Side-chain swaps in a nanobody modelled against a Lacimicrobium BLUF domain-containing protein

Target sequence: MTQQRLYQLIYISDATGPVTQTILDDIAIQAKIYNAGVQITGRLLATDKHFIQVLEGGKGEVEALMGKISEDKRHHNLRILSRGPVVGREFSQWSMGVKGYLDEQEQQDMIQILNMYGANHSYSEEQVEALYFLIQKA

Starting nanobody sequence: QVQLAESGGGLVQPGGSLRLSCSASGGIFHLYAMGWYRQAPGKQRELVASIEGSLNSKTNYADSVKGRFTISRDNVEKRVYLEMNNLKPEDTAVYYCNADNGEDDYWGQGTQVTVSS

Computed backbone of the complex, before any changes:
């Protein structure tokens, strides 16, 4: 049996309008259904200004999903921070783990950190690794 | 392009211990499975130990080193280690650090380990 080569992609985008919990709930429902059907796993973090996501799956499936994501009108200015082959899944427990950091006082440190990443237009390898760690631990 | 640099090799008596270190630069470290391979003169390079991913960290060991060697990785410092205990003359080889993402693989220059009385 031939193992499928896995692919990982990380992007940041700017929200078109303020992100609400209703928007995140809708994304979570849609992602759960779609991603399970094409064996994609990952994590999505959001502030009211930015979306930050890691995707894992087959290369063709991840690229097809990115095509759908790039057309989604809830965000724009999509920047791919990292993509490439990986050996194994890091987020295998979820079709998509969605977490919002929506202007709650106890979340202010994380909101500021994530918005700092979202404000950049280019990223060093060290910044990408640090952001990956945040996505992993959030 | 990932660049790898090994250190920690040397001469040690049988039953002794060494710790090899490998630093990685360039590339996105979490994408790579890391490993240690070794090659004795006139022999083929063989896997010693490997460690996958940053979250799952699944390890694999050659039967000849199981229970004696331990691989670990530090994703913050972008390093991988091989703790070698109860060393034997047959462990004498050049040890190479490897980074592999299933498509591309990269190798260090190697560090000599010699186990001799």
């Amino acid at each position: 049996m031939t193992q499928q080569r896995l692919y990982q992609l990380i992007y940041i985008s700017d929200a078109t309008g303020p992100v609400t919990q209703t928007i995140l709930d809708d994304i979570a429902i849609q992602a759960k259904i779609y991603n399970a059907g094409v064996q994609i796993t990952g994590r999505l973090l959001a502030t009211d200004k930015h979306f930050i996501q890691v995707l894992e799956g087959g290369k063709g499936e991840v690229e097809a999903l990115m095509g759908k994501i790039s057309e989604d009108k809830r965000h724009h200015n999509l920047r791919i921070l990292s993509r490439g082959p990986v050996v194994g899944r890091e987020f295998s427990q979820w079709s998509m783990g969605v977490k919002g950091y929506l202007d709650e006082q106890e979340q202010q440190d994380m909101i500021q950190i994530l918005n700092m990443y979202g404000a950049n237009h280019s990223y060093s390898e060290e910044q990408v690794e640090a952001l990956y760690f945040l996505i992993q631990k959030a | 392009q990932v660049q790898l640099a090994e250190s920690g090799g040397g001469l040690v008596q049988p039953g002794g211990s060494l710790r090899l270190s490998c630093s990685a630069s360039g590339g996105i470290f979490h994408l790579y499975a890391m490993g240690w391979y070794r090659q004795a003169p006139g022999k083929q390079r063989e896997l010693v130990a490997s460690i996958e991913g940053s979250l799952n960290s699944k390890t694999n060991y050659a039967d000849s080193v199981k229970g004696r060697f331990t691989i670990s990785r530090d994703n913050v410092e972008k390093r991988v280690y091989l703790e070698m205990n109860n060393l034997k003359p047959e462990d004498t080889a050049v040890y190479y650090c490897n980074a592999d993402n299933g498509e591309d693989d990269y190798w260090g220059q190697g560090t000599q380990v010699t186990v001799s009385s």

The site on this BLUF domain-containing protein spanned strand residues Q8, I10 and S82 to P85, loop residues R5, V86 to G88 and E90, and a helical face from E125 to K137. The nanobody met it mainly through its binding loops, CDR1, CDR2 and CDR3. Numbering is sequential along each chain and follows no antibody scheme.

All structures and binding outcomes were computed, not measured. Each candidate carried one swap in the binder and was compared with the incumbent, the best design up to that point.

The first candidate, H to K at position 30 in CDR1, was a predicted loss for binding. The histidine had hydrogen-bonded to target Q8 and E129 and rested against Y132, while its backbone also bonded to E129. The lysine variant could not be placed reliably. A flexible amine probably could not replace the ring's combination of flat shape and directional bonding, even with an acidic partner nearby.

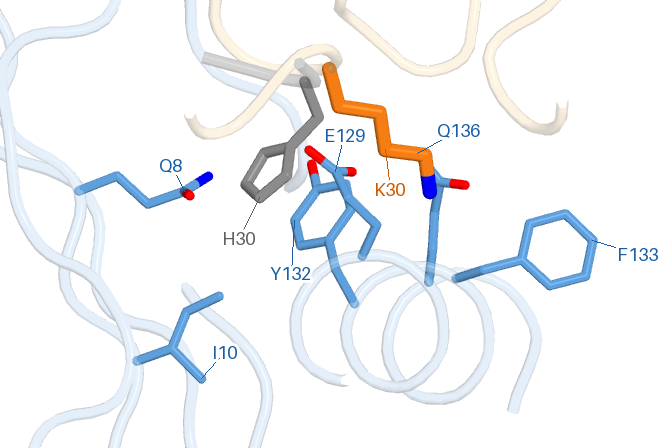
H to K at position 30, laid onto the earlier pose near target Q8, E129 and Y132, with the old side chain gray, the new one orange and target residues blue. Dashes in these pictures mark polar contacts in a single prediction; a bond that most other predictions lack is treated as absent in the text.

With G to A at position 102 in CDR3, the complex was likely about as tight as the incumbent's. The glycine had bonded to target R5 through its backbone, which alanine could in principle also do. The variant's position on the target was uncertain, however, so the bond's survival was unknown. The glycine was kept.

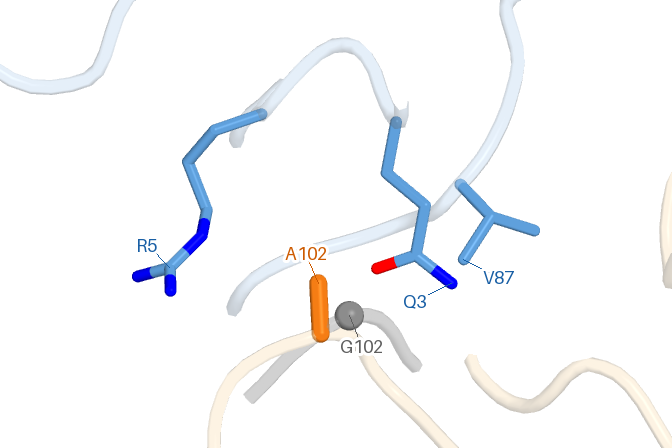
G to A at position 102, with target Q3, R5 and V87.

Judged against the incumbent, L to F at position 31 in CDR1 conferred improved predicted binding. The leucine had touched target Q8 and V86, and the phenylalanine kept these contacts while extending to R83 and G84. Its broad ring probably covered more of the strand, where glycine leaves the backbone accessible. Although binder S54 lost its backbone hydrogen bond to target E90, this candidate became the incumbent.

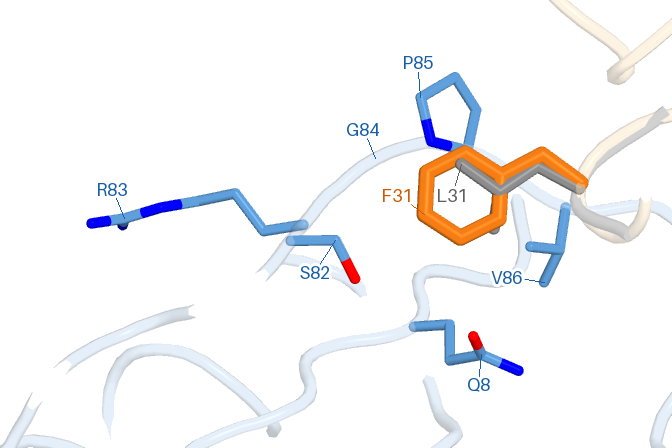
L to F at position 31, with target Q8, R83, G84 and V86.

Relative to the new incumbent, F to H at position 29 in CDR1 made the nanobody a poorer binder in the prediction. The phenylalanine had engaged target E129 through a backbone hydrogen bond, and the histidine variant gave no dependable arrangement. A backbone contact did not explain the side-chain preference, though the larger, less polar ring may have supported the loop's shape.

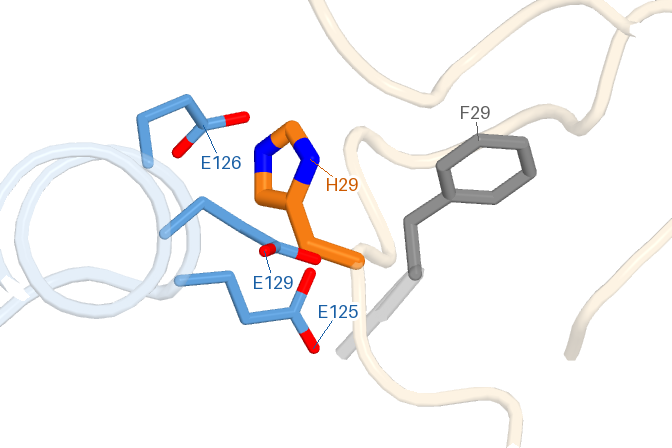
F to H at position 29, laid onto the earlier pose near target E125, E126 and E129.

Predicted affinity fell sharply following N to D at position 101 in CDR3. The asparagine had lain against target P85, whereas the aspartate variant's placement was unresolved. Since the two side chains are nearly the same shape, charge was the likely cause. Proline offers a carboxylate no partner, and this binder loop was already acidic.

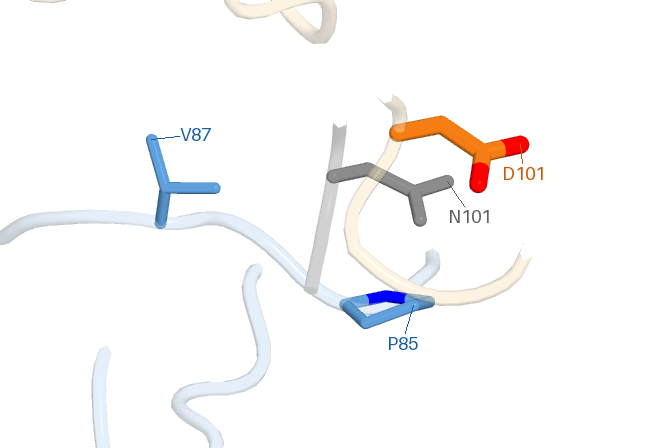
N to D at position 101, with target P85 and V87.

The neighbouring swap, D to E at position 100, left modelled binding essentially as it was. Both side chains only grazed target V87. The swap preserved the charge at a peripheral position, where extra length apparently mattered little, and the aspartate was retained.

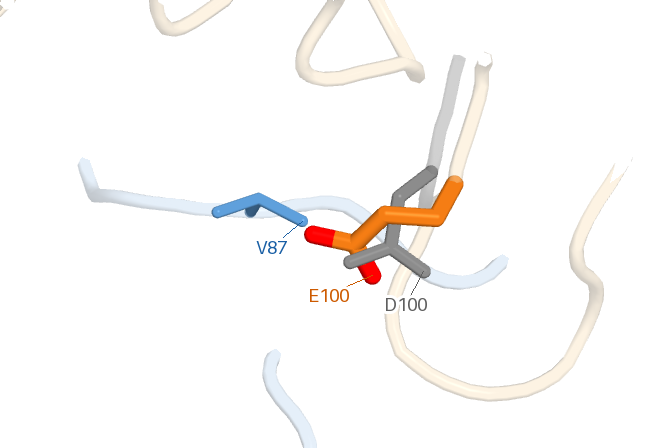
D to E at position 100, with target V87.

F to L at position 29 counted as a large predicted loss. The incumbent's backbone bond to target E129 could not be assessed in the variant, whose binding geometry was uncertain. Leucine is nonpolar and histidine aromatic, yet neither matched phenylalanine. The position may have required both properties, although the contacts did not show why.

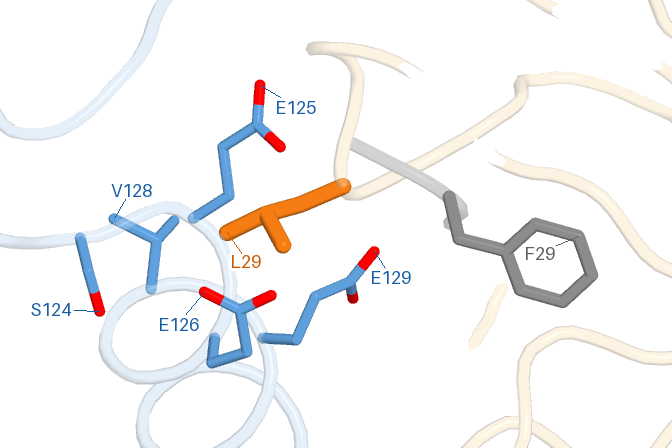
F to L at position 29, laid onto the earlier pose near target E125, V128 and E129.

The complex bearing E to Q at position 103 in CDR3 was likely looser than the incumbent's. The glutamate had formed a salt bridge with target R5 and lain against R5 and P85. Glutamine kept the close contact but lost the bridge, suggesting that the negative charge mattered. Elsewhere, binder I28 reached target S82 and framework residue K78 formed a salt bridge with target E125, while binder E52 lost contact with target V87.

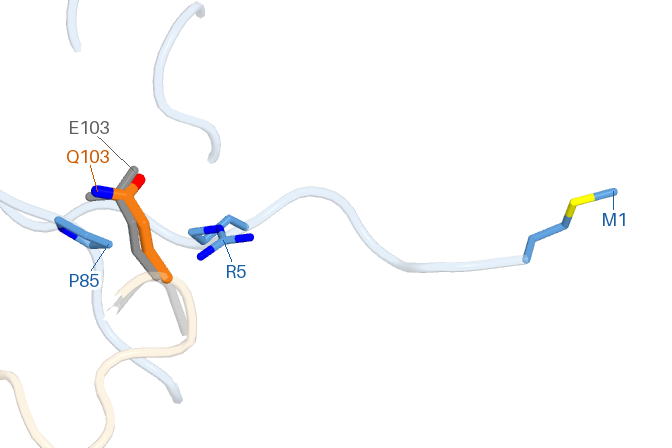
E to Q at position 103, with target M1, R5 and P85.

Against the same incumbent, E to K at position 103 greatly diminished predicted binding. No trustworthy complex emerged, but the swap replaced the acidic partner of target R5 with a positive charge. Repulsion would account for reversal costing more than neutralization.

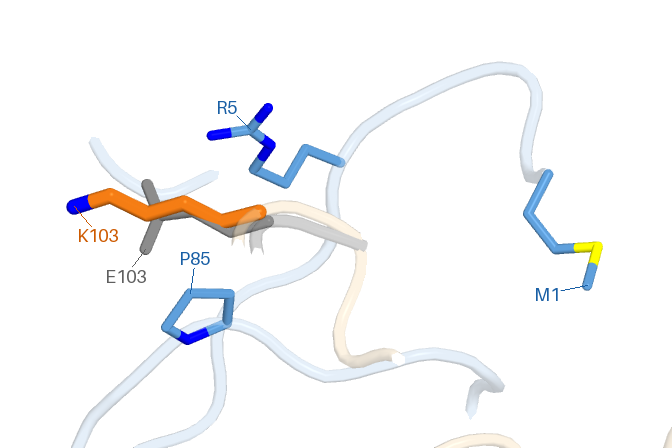
E to K at position 103, with target M1, R5 and P85.

E to Y at position 52 in CDR2 made the nanobody a much better predicted binder. The glutamate had touched only target V87. Tyrosine covered V87 and G88 and hydrogen-bonded to the G88 backbone. A ring with a polar tip probably suited this loop better than an acid did, particularly with target E90 close by. Binder S54 regained its backbone bond to E90, I28 shifted from target E125 to S82, and N75 left target F133. The bridge between binder K78 and E125 also appeared, though it had not rescued the Q103 candidate. The tyrosine was carried forward with F31 as the new incumbent.

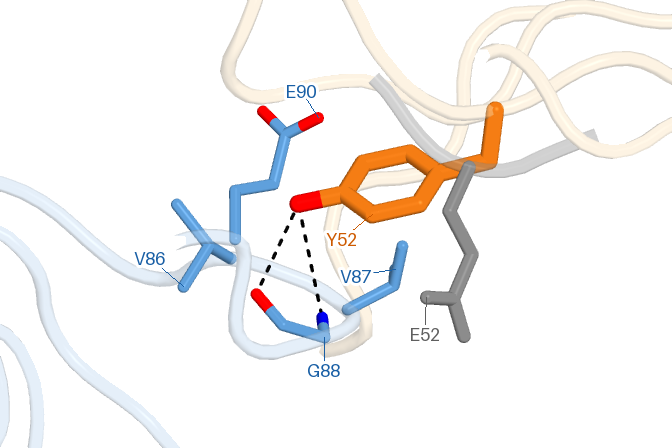
E to Y at position 52, with target V86, V87, G88 and E90.

Computed affinity decreased from that reference following E to N at position 103. Asparagine stayed against target P85 and hydrogen-bonded to R5, but the salt bridge was gone. As with glutamine, a neutral amide appeared to be an incomplete substitute for the charge.

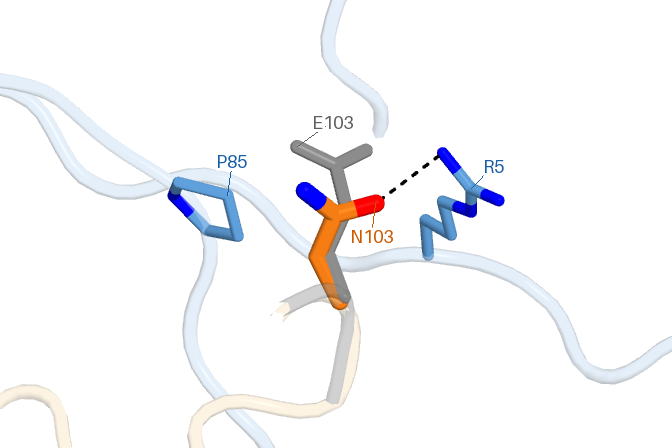
E to N at position 103, with target R5 and P85.

The effect of L to I at position 55 in CDR2 was a large reduction in predicted binding. In the incumbent, leucine lay against target F133 and Q136, and its backbone bonded to Q136. Isoleucine lost these contacts and made a backbone bond to target E90 instead, while binder I28 regained contact with E125. Branching closer to the backbone may have kept the loop from settling against the helix.

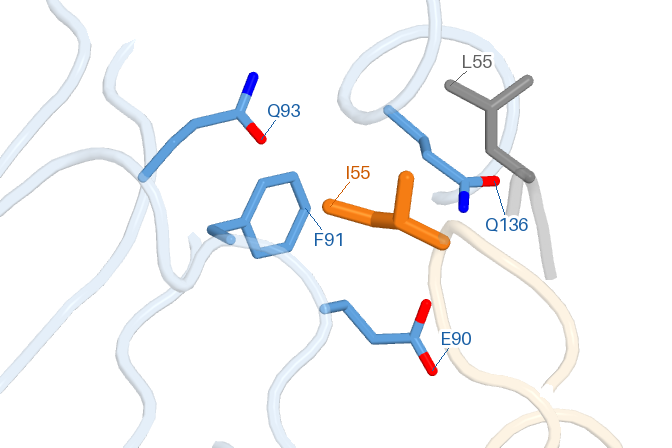
L to I at position 55, with the old binder laid onto the new pose near target E90, F91 and Q136.

Y to H at position 52 amounted to a heavy predicted loss. The tyrosine had covered target V87 and G88 and bonded to the G88 backbone, while the histidine variant could not be positioned with confidence. Like the original glutamate, the smaller ring presumably could not supply both the nonpolar surface and the reach of the hydroxyl.

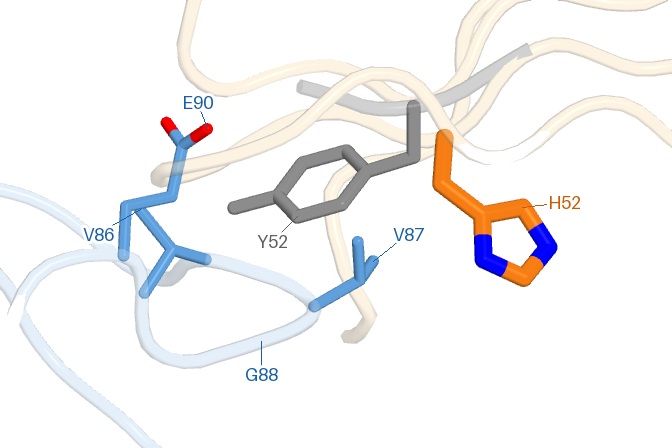
Y to H at position 52, laid onto the earlier pose near target V87, G88 and E90.

With G to Q at position 26 in CDR1, the complex was likely much looser. Both residues merely brushed target E125, so local contacts did not explain the result. Farther away, binder Y52 lost its bond to target G88 and S54 its bond to Q136, while I28 regained contact with E125. Glycine may have allowed a loop conformation that seated the whole binder.

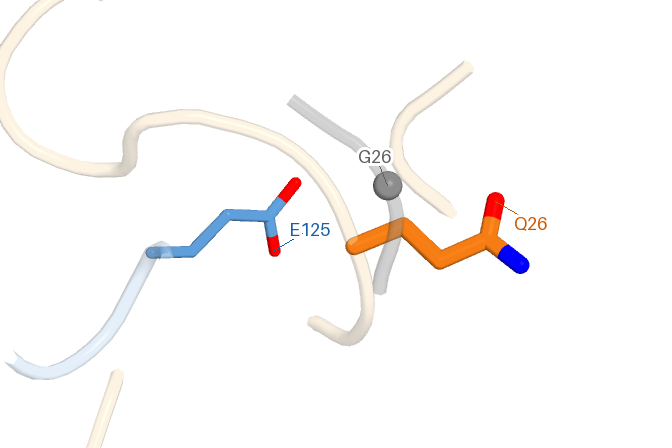
G to Q at position 26, with target E125.

Compared with the incumbent, F to H at position 31 conferred far weaker modelled binding. The phenylalanine had spanned target Q8, S82 to G84 and V86. Histidine hydrogen-bonded to Q8 and still touched V86 but gave up the stretch between S82 and G84, and binder Y52 lost its hold on G88. Together with the leucine comparison, this suggested that broad coverage mattered more here than a polar bond.

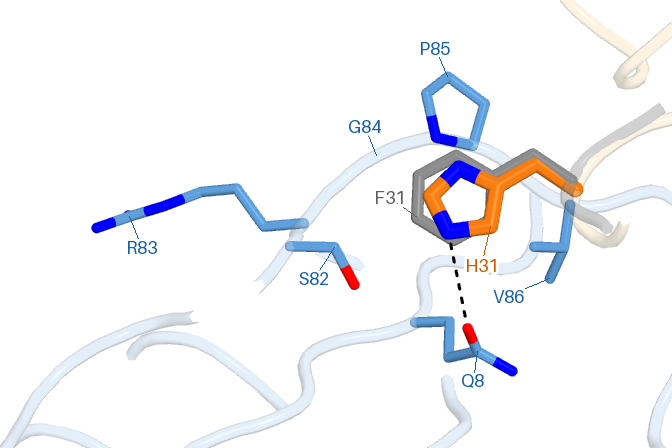
F to H at position 31, with target Q8, S82 to G84 and V86.

H to V at position 30 made the nanobody a much poorer predicted binder. The variant's orientation was left in doubt, but valine has neither polar atoms to bond with target Q8 and E129 nor a ring to lay against Y132. As with lysine, the loss probably reflected the removal of a side chain that did both jobs.

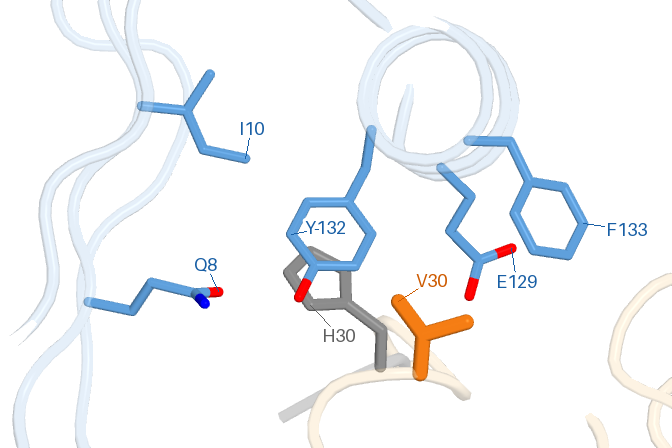
H to V at position 30, laid onto the earlier pose near target Q8, E129 and Y132.

The best design combined L to F at position 31 with E to Y at position 52. It was predicted to bind far better than the starting nanobody, with moderate confidence in its modelled interface.

Final sequence: QVQLAESGGGLVQPGGSLRLSCSASGGIFHFYAMGWYRQAPGKQRELVASIYGSLNSKTNYADSVKGRFTISRDNVEKRVYLEMNNLKPEDTAVYYCNADNGEDDYWGQGTQVTVSS

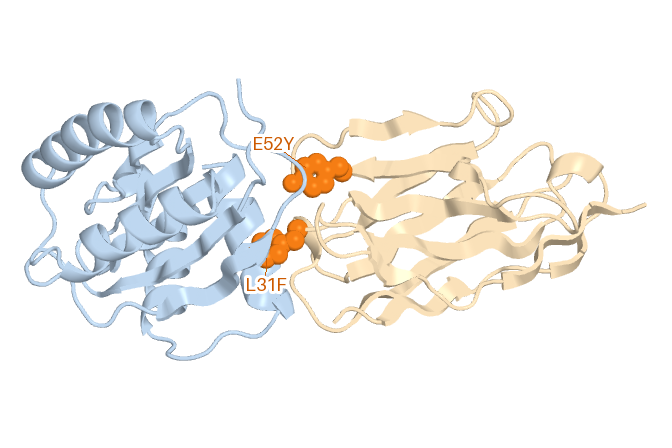
The whole final complex, with the target pale blue, the binder pale orange and the side chains that differ from the start as orange spheres.

The predictions favored large aromatic side chains over the target's strand and adjoining loop: phenylalanine at binder position 31 across Q8, S82 to G84 and V86, and tyrosine at 52 on V87 and G88. Toward the helical face, they favored histidine at 30 to link Q8, E129 and Y132, and leucine at 55 against F133 and Q136. CDR3 did best with an acid at 103 for target R5 and a neutral asparagine at 101 beside P85. Binder G26 and F29 were worth preserving, possibly for loop shape, while positions 100 and, less certainly, 102 tolerated conservative swaps.

The predictions disfavored histidine in place of the larger rings at 29, 31 and 52, replacing the ring at 29 or 30 with a non-aromatic side chain, early branching at 55, a long side chain at 26, negative charge at 101, and removing or especially reversing the charge at 103.